# Antibody contacts on the CowN surface

A cysteine at the very end of the chain marked this site on CowN, the N(2)-fixation sustaining protein. The rest of the site comprised helices bearing aromatic and acidic side chains, and a loop near the N terminus. The binder was an antibody Fv. All structures and binding effects described here were computed rather than measured, and however reasonable they look, they remain predictions.

Target sequence: MECVKDRYVTFSNIDCYENAALVLDAMNELFELEPDSKNSLWINFMKKIPQNYREEFKKGDEFDTLYLVCANVFYIYDLFEDFEFEKGLEVLEQVELECC

Starting design: VH: QVQLVQSGAEVKKPGASVKVSCKGSGYIFPFYPIHWVRQAPGQRLEWIGEINPNDGDTKYNQKFKGRVTLTVDISASTAYMELSSLRSEDTAVYYCAREILRRVPGLPIWGQGTLVTVSS VL: DVVMTQSPLSLPVTPGEPASISCRSSQSLVDSKGKTYLNWYLQKPGQSPQLLIYGASRRLSGVPDRFSGSGSGTDFTLKISRVEAEDVGVYYCMQSLEDPFTFGQGTKVEIK

Computed backbone of the complex, before any changes:
């Protein structure tokens, strides 16, 4: 039984699928603010993501949403950095620290 | 969750070698370099080197040149640090640490540390 | 090697009061793109170091906002606006611009 860590942000439970959903939220927010950011790579990426990704984590035979986010972290980082989307960079940092 | 778990404490005699392991879990191990840092009692932290598990590329602090070897076993998701020709000055806690984002400086994820004691 | 020098080395504080720690590098920690490679760590008693601040001023996710970093070039400061009991430990600055990465001597913060 692990004791609560003496860190500044300490949670007994980490919800990695919610953290992945927050990254997906940030990506969709950027796509709305900057339509040119949604290139063919991201159109294809989002086809693999369930429309209700907080209720369904896997679409058919695709990998689940957590895996898809973690496997593409470096590309998602570039997306957020290229468009100076600080909100996205913060969420991505959190998922990478805890779940990727 | 991302974790780095290190092997247990070691007691060695001068002239021996020690090999400390660092098992990564909760992530895709080849994606992130592993760094090694030590801390002798009452002393500052001291960077030893890093290894990129994807290609085995290493960088070493020249202070340890010729005495340290960093390796990985990808199938076991484990990094290793081997230090040879041990002296009493090598008594320290040895840490492994992992980066996040290649271009973000700093080492945010650390193992629990491995005490290595070198005494006659 | 880049030499990192911290001041003070010992910092007794009263809970609720501010604290300030200085770090100087022997050469600029700013790269050609303007990014700064100065990091602050806290090592609580018996624990591994934990990263607080990177890029001189960016708080790592989950670090309380009473911590702030500032400075550029060769002179850097970590401030704690109101010290709490959980903030005790040794604080280190570290540069990650050039190999080998190097750490300051540490500043021991303790409740007086």
């Amino acid at each position: 039984m692990e004791c609560v860590k003496d860190r500044y942000v300490t949670f007994s439970n980490i919800d990695c699928y919610e953290n992945a959903a927050l990254v997906l939220d940030a990506m969709n927010e950027l796509f709305e603010l900057e339509p040119d950011s949604k290139n063919s790579l991201w159109i294809n990426f989002m086809k693999k993501i369930p429309q209700n990704y907080r209720e369904e984590f896997k679409k058919g035979d695709e990998f689940d949403t957590l895996y898809l986010v973690c496997a593409n972290v470096f590309y998602i980082y570039d997306l957020f950095e290229d468009f100076e989307f600080e909100k996205g960079l913060e969420v991505l940092e959190q998922v990478e620290l805890e779940c990727c | 969750q991302v974790q780095l778990v290190q092997s247990g404490a070691e007691v060695k005699k001068p002239g021996a070698s020690v090999k400390v392991s660092c098992k990564g879990s909760g992530y895709i191990f080849p994606f992130y370099p592993i760094h090694w840092v030590r801390q002798a009692p009452g002393q500052r932290l001291e960077w030893i080197g890093e290894i990129n598990p994807n290609d085995g590329d290493t960088k070493y602090n020249q202070k340890f040149k010729g005495r340290v070897t960093l390796t990985v076993d990808i199938s076991a998701s484990t990094a290793y640090m081997e230090l040879s020709s041990l002296r009493s000055e090598d008594t320290a806690v040895y840490y492994c640490a992992r980066e996040i984002l290649r271009r973000v400086p700093g080492l945010p994820i650390w193992g629990q540390g491995t005490l290595v004691t070198v005494s006659s | 090697d880049v030499v990192m020098t911290q001041s003070p080395l010992s910092l007794p504080v009263t809970p609720g009061e501010p604290a300030s720690i200085s770090c100087r590098s022997s050469q600029s920690l700013v790269d050609s793109k303007g990014k700064t490679y100065l990091n602050w760590y806290l090592q609580k008693p018996g624990q591994s170091p934990q990263l607080l601040i990177y890029g001189a001023s960016r708080r790592l996710s989950g670090v309380p906002d009473r911590f702030s970093g500032s400075g550029s070039g060769t002179d850097f400061t970590l401030k704690i606006s109101r010290v709490e009991a959980e903030d005790v430990g040794v604080y280190y600055c570290m540069q990650s611009l050039e190999d080998p990465f190097t750490f300051g001597q540490g500043t021991k913060v303790e409740i007086k």

Numbering is sequential along each chain and follows no antibody scheme. Binder residues carry the prefix VH or VL, and all others belong to the target. Each trial was made from, and compared with, the best design up to that point, called the parent.

In the starting model, CDR-H1 lay against target Y67, A71, E96 and C100, while CDR-H3 reached F74, Y77, E96, L97 and C100. The VL loops met the acidic residues E81, E86 and E93, and the VL framework surrounded Y8.

## The VH loops at target E96 and C100

Trial 1 combined VH I28->N, VH I100->R and VH P105->V, and predicted binding was greatly reduced. In the parent, VH I28 had rested on target Y67 and VH I100 on E96 and L97, while VH P105 had no consistent partner. The variant could not be placed reliably on the target. Making two nonpolar contact residues polar may have been costly, but the loss of a loop-stiffening proline could also have contributed.

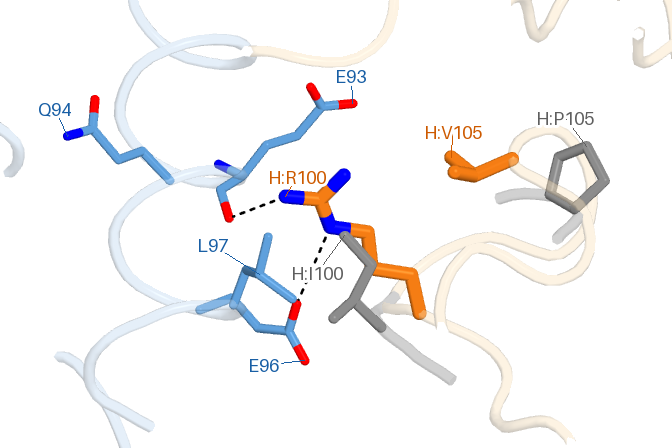
VH I100->R and VH P105->V near target E93, E96 and L97, with old side chains in gray, new ones in orange and target residues in blue. Here and below, any dashes link polar atoms that lie close in one sampled model; the description keeps to bonds found in a majority of the models.

In trial 2, VH Y32->E, VH I100->Y and VH L101->F sharply reduced predicted binding. VH Y32 had hydrogen-bonded to target E96 and lain against C100, VH I100 had touched E96 and L97, and VH L101 had spanned Y77 and E96. No trustworthy complex emerged. A glutamate beside E96 would be expected to repel it, and two new rings might have crowded CDR-H3.

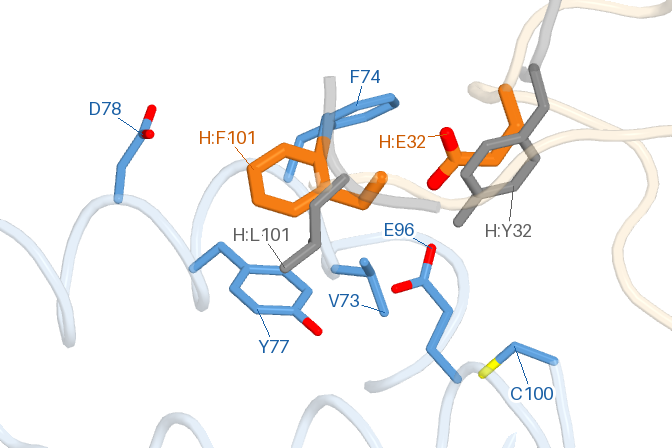
VH L101->F and VH Y32->E among target F74, Y77, E96 and C100.

Trial 3 paired VH Y32->A with VH I100->T and left predicted binding essentially unchanged, so the parent was retained. The smaller side chains only grazed target C100 and L97, respectively, and the tyrosine's hydrogen bond to E96 disappeared. Among other shifts, VH F31 reached Y67, VH L101 reached C100, and VL R58 moved its salt bridge from E86 to E93. Such adjustments may have compensated for the two small, neutral replacements.

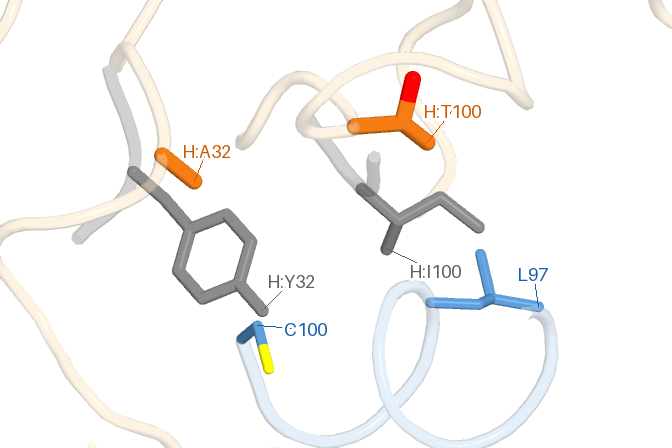
VH Y32->A and VH I100->T beside target L97 and C100, with the old binder laid onto the new pose.

With VH Y32->D and VH I109->R in trial 4, predicted binding was reduced. VH I109 had only brushed target L97, whereas VH Y32 had bonded to E96. The new pose was too uncertain to interpret. As in trial 2, an acid had been placed next to an acid, although the added arginine might have shared the blame.

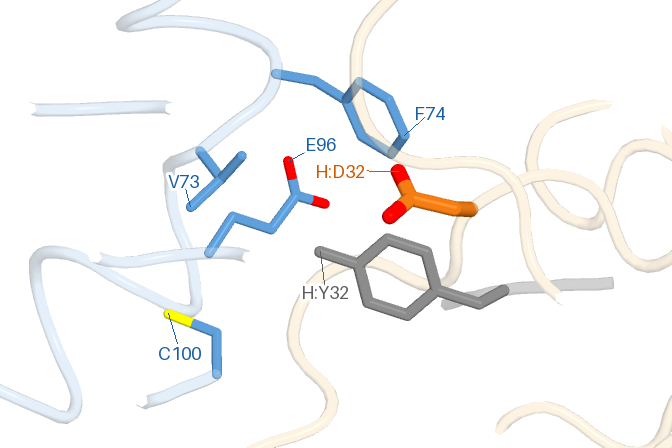
VH Y32->D with target V73, F74, E96 and C100.

## CDR-H3 and CDR-L2 around target F74 and E93

Trial 5 introduced VH L101->K, VL Y54->H and VL L60->S, and predicted binding was greatly improved. Where the leucine had touched target Y77 and E96, VH K101 lay along V73 and F74 and made a backbone hydrogen bond to E96. Lysine can do this because a long hydrocarbon stem precedes its charge. VL H54 preserved the tyrosine's hydrogen bond to E93, and VL S60 exchanged packing against E93 and L97 for another hydrogen bond to E93.

Nearby, VH R102 gained salt bridges to E81 and E93, while VH I100 lost touch with L97. A more polar surface plausibly suited these glutamates, though no substitution was tested alone. All three were carried forward.

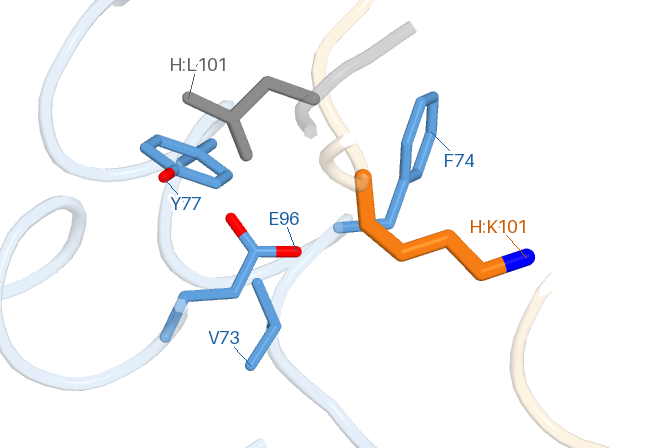
VH L101->K with target V73, F74, Y77 and E96.

VH Y32->L and VH R103->W, in trial 6, brought a large reduction in predicted binding. Leucine could not supply the hydrogen bond from VH Y32 to target E96, and tryptophan put an uncharged double ring where VH R103 had merely skimmed F74. The variant lacked a dependable pose. Since trial 3 had tolerated losing the same bond, that loss was probably not the whole explanation.

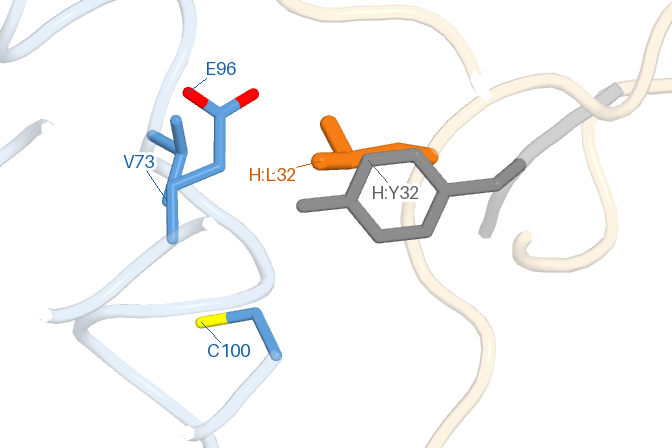
VH Y32->L beside target V73, E96 and C100.

Trial 7 tested VH I109->F with VL S60->P, and predicted binding was strongly reduced. VH I109 had by then settled against target L97, and VL S60 had bonded to E93. Their replacements could not be located with confidence. Proline lacks both a hydroxyl and a backbone NH to offer a glutamate, and phenylalanine may have been too bulky beside L97.

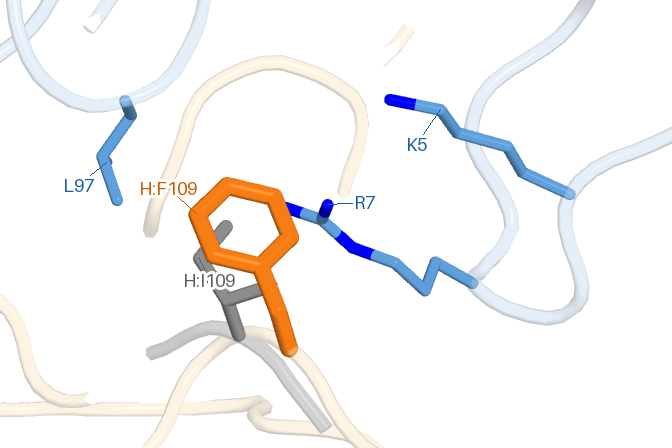
VH I109->F with target K5, R7 and L97.

## VH position 102 and the target glutamates

In trial 8, the substitutions were VH I100->G, VH R102->K and VL S61->H, and predicted binding was greatly reduced. In the parent, VH I100 had touched target E96, VH R102 had leaned on Y77 while bridging E81 and E93, and VL S61 had contacted E93 and Q94. Modelling gave no clear arrangement for the variant. Glycine removed a packing side chain, and lysine kept the charge of arginine without its broad hydrogen-bonding group; either might have mattered.

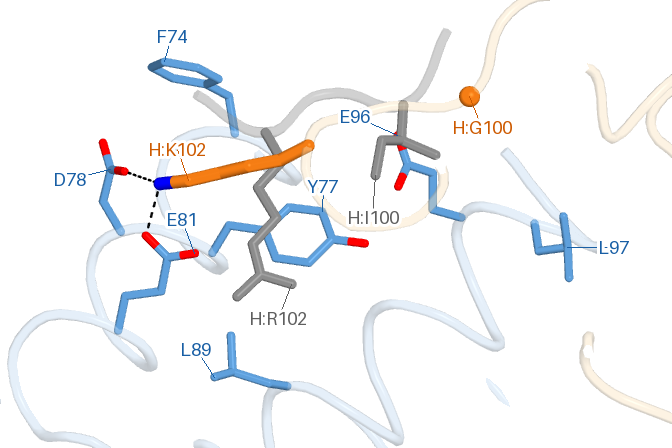
VH R102->K and VH I100->G among target Y77, E81, E96 and L97.

Trial 9, with VH Y32->F and VH R102->Y, reduced predicted binding by a wide margin. VH F32 sat against target V73, E96 and C100 but had no hydroxyl for E96. VH Y102 touched E93 and formed neither of the arginine's salt bridges. VL S60 also lost its bond to E93. A new bridge from VH R103 to E86 apparently did not offset these polar losses.

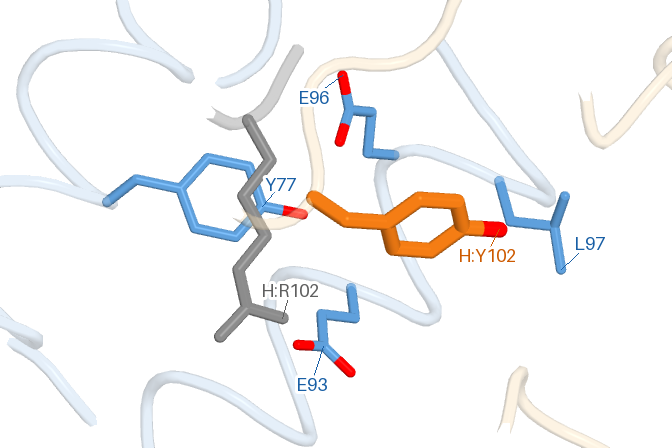
VH R102->Y near target Y77, E93 and E96, with the old binder superimposed on the new pose.

After VH N54->G, VH R102->K and VL S61->H in trial 10, predicted binding was reduced. VH position 54 had no stable target contact before or after. VL H61 kept the serine's backbone hydrogen bond to E93 and its contact with Q94. VH K102 still lay on Y77 but bridged neither E81 nor E93, which seemed the likeliest cost even though VH R103 gained a salt bridge to D78.

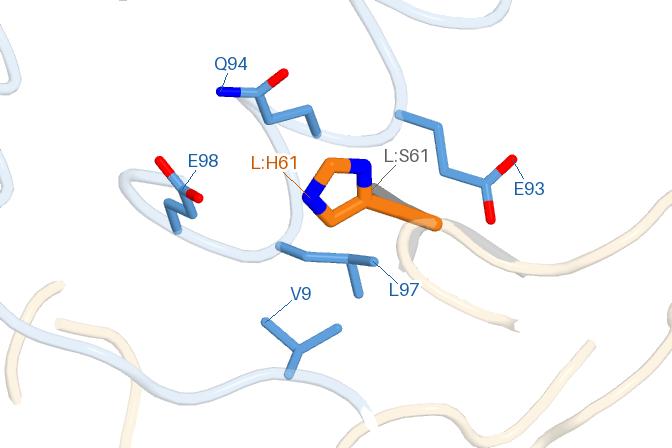
VL S61->H with target V9, E93, Q94 and L97.

Trial 11 joined VH F31->L to VH R102->K and VL S61->H, and the reduction in predicted binding was large. The ring of VH F31 had covered target Y67, C70 and A71. A smaller leucine may have covered that patch less well, compounding any loss of the arginine's bridges, but there was no reliable model to confirm this.

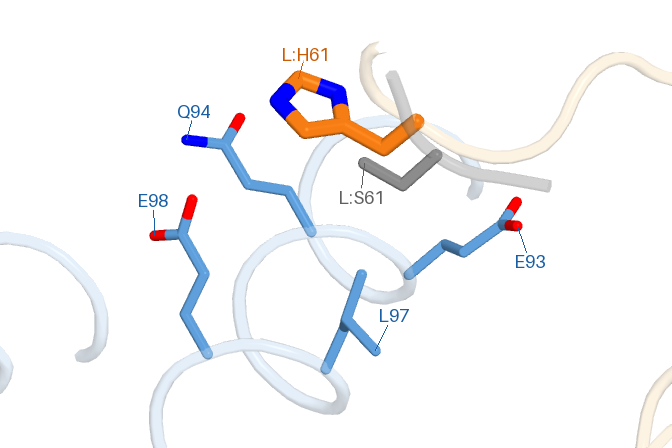
VL S61->H beside target E93, Q94, L97 and E98.

For trial 12, VH I28->F accompanied VH R102->K and VL S61->H; predicted binding was reduced. VH F28 extended the isoleucine's contact with target Y67 to L66 and C70 and made a backbone hydrogen bond with C100. VL H61 bonded to Q94 in place of E93. VH K102 touched F74 and Y77 but again lacked both salt bridges, a loss that may have outweighed the added packing.

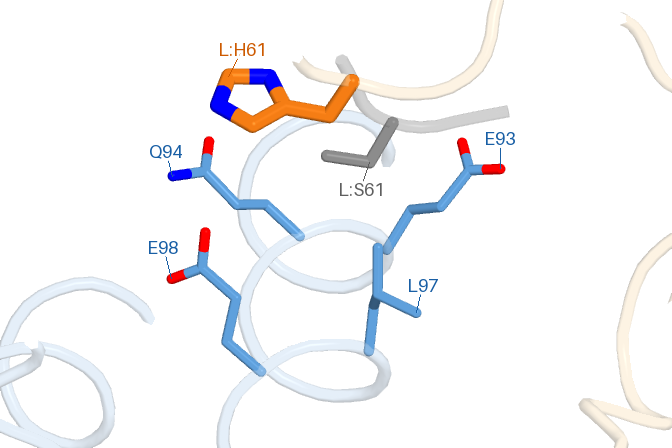
VL S61->H shown with target E93, Q94, L97 and E98.

Trial 13 made the substitutions VH R98->K, VH R102->G and VL R59->D, and predicted binding was improved. VH K98 maintained the hydrogen bond to the backbone of target C100. VL R59 had only grazed E93, and VL D59 had no regular partner. VH G102 gave up the arginine's contacts but bonded through its backbone to E96. Meanwhile, VH K101 gained Y77, and VH R103 lay against L89 with salt bridges to E86 and E93.

Arginine at VH position 102 was therefore dispensable in this combination. Glycine may have let the loop rearrange so that the neighbouring arginine served the acidic patch better than it did beside lysine or tyrosine. The three substitutions entered the parent together, with their individual effects unresolved.

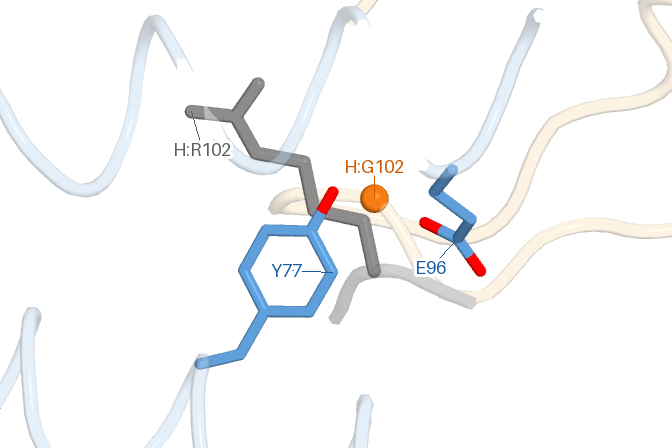
VH R102->G near target Y77 and E96, with the old binder laid onto the new pose.

## The VH loops from target Y67 to E86

VH I28->D and VH I100->A greatly reduced predicted binding in trial 14. VH D28 still touched target Y67, while VH A100 scarcely reached E96, against which the isoleucine had packed. These modest contact changes did not explain the size of the effect. One possible cost was stripping water from an aspartate at a largely nonpolar patch.

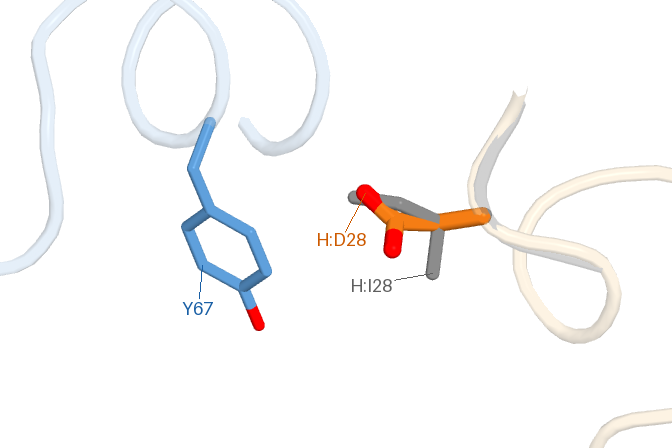
VH I28->D beside target Y67, with the old binder superimposed on the new pose.

In trial 15, VH Y27->F and VH R103->K reduced predicted binding. VH F27 retained only a trace of the tyrosine's contact with target C100. VH K103 kept L89 and the salt bridge to E93 but lost the one to E86, and VH K101 slipped off Y77. Arginine may have been better able to span two carboxylates, although the CDR-H1 substitution could also have counted.

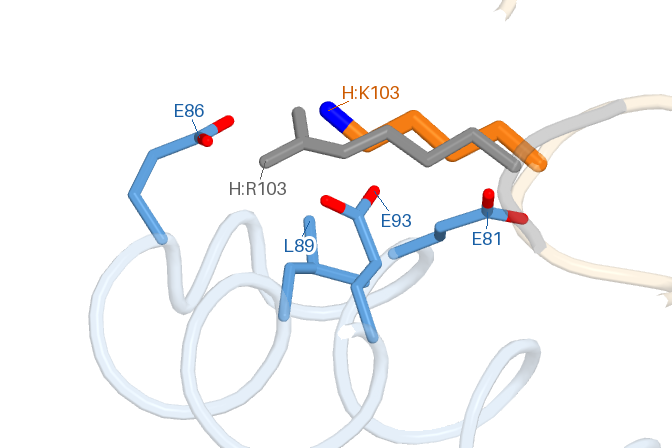
VH R103->K among target E81, E86, L89 and E93, with the old binder overlaid on the new pose.

Trial 16 brought together VH K101->F, VH G102->P and VL S61->L, and predicted binding was severely reduced. VH K101 had lain across target V73, F74 and Y77, and both it and VH G102 had made backbone hydrogen bonds to E96. VL S61 had made only glancing contact with Q94 and L97. The variant found no convincing pose, perhaps because proline restricted the loop and removed a backbone donor.

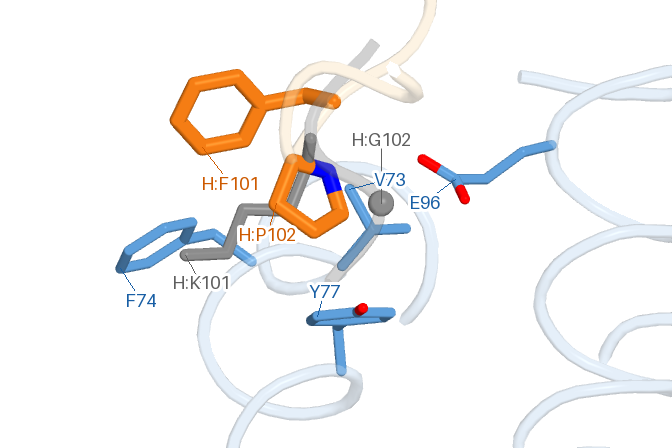
VH K101->F and VH G102->P with target V73, F74, Y77 and E96.

With VH I28->F and VL S61->H in trial 17, predicted binding was improved, and both were kept. The ring of VH F28 covered target L66, Y67 and C70, where isoleucine had reached only Y67. VL H61 turned the serine's faint contact into packing and a hydrogen bond with Q94. The same pair had appeared in trial 12, suggesting that VH R102->K had been the liability there, although the parents also differed.

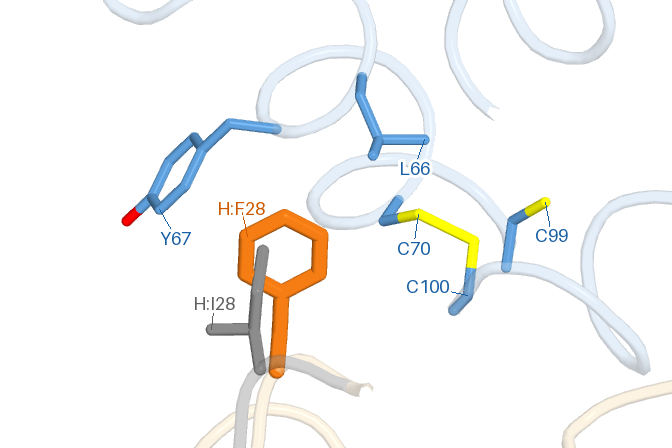
VH I28->F among target L66, Y67, C70 and C100.

Trial 18 applied VH Y27->I and VH F28->V, which greatly reduced predicted binding. VH I27 touched target L66 in place of C100, and VH V28 retained only C70 from the phenylalanine's patch. Farther away, VL K44 lost its hydrogen bond to the D6 backbone, and VL P49 and VL Q50 lost contacts with R7. Removing both rings may have altered how the whole Fv sat.

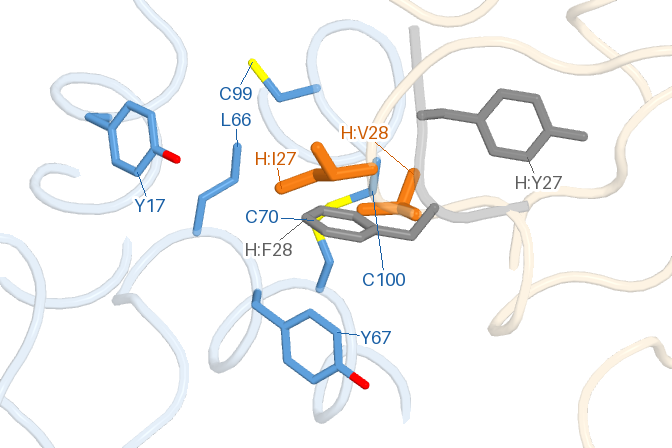
VH F28->V and VH Y27->I with target L66, Y67, C70 and C100.

## The whole interface

The best design came from trial 17. It carried VH I28->F, VH R98->K, VH L101->K and VH R102->G, together with VL Y54->H, VL R59->D, VL L60->S and VL S61->H. Its predicted binding was greatly improved over the start, and its interface was modelled with confidence.

Final design: VH: QVQLVQSGAEVKKPGASVKVSCKGSGYFFPFYPIHWVRQAPGQRLEWIGEINPNDGDTKYNQKFKGRVTLTVDISASTAYMELSSLRSEDTAVYYCAKEIKGRVPGLPIWGQGTLVTVSS VL: DVVMTQSPLSLPVTPGEPASISCRSSQSLVDSKGKTYLNWYLQKPGQSPQLLIHGASRDSHGVPDRFSGSGSGTDFTLKISRVEAEDVGVYYCMQSLEDPFTFGQGTKVEIK

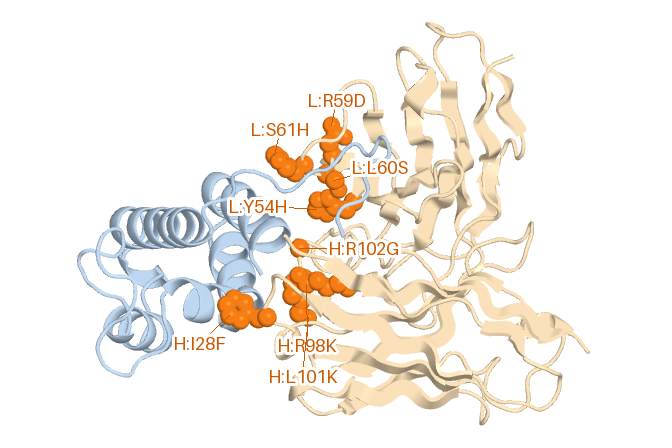
The final complex, with the target in pale blue, the binder in pale orange and side chains that differ from the start as orange spheres.

The predictions favored aromatic CDR-H1 side chains, with VH F28 and VH F31 over target L66, Y67, C70 and A71, and VH Y27 and VH Y32 against C100. In CDR-H3, they favored VH K98 bonding to the C100 backbone, the long stem of VH K101 along F74 and Y77, a flexible VH G102 offering its backbone to E96, and VH R103 spanning E86 and E93. On the VL side, the preferred design placed basic VL K35 and VL R58 against the glutamates and hydrogen-bonding VL H61 at Q94. Its framework pocket for Y8, including VL L42, VL L52, VL P64 and VL F67, was never varied.

Because substitutions came in groups, the warnings apply to combinations. The predictions disfavored designs with acids at VH positions 28 or 32, smaller aliphatic residues at VH positions 27, 28 or 31, phenylalanine at VH position 101, lysine at VH positions 102 or 103, or proline at VH position 102 or VL position 60. Overall, they favored rings on the target's nonpolar patch, and hydrogen-bond donors and well-placed positive charges along its glutamates.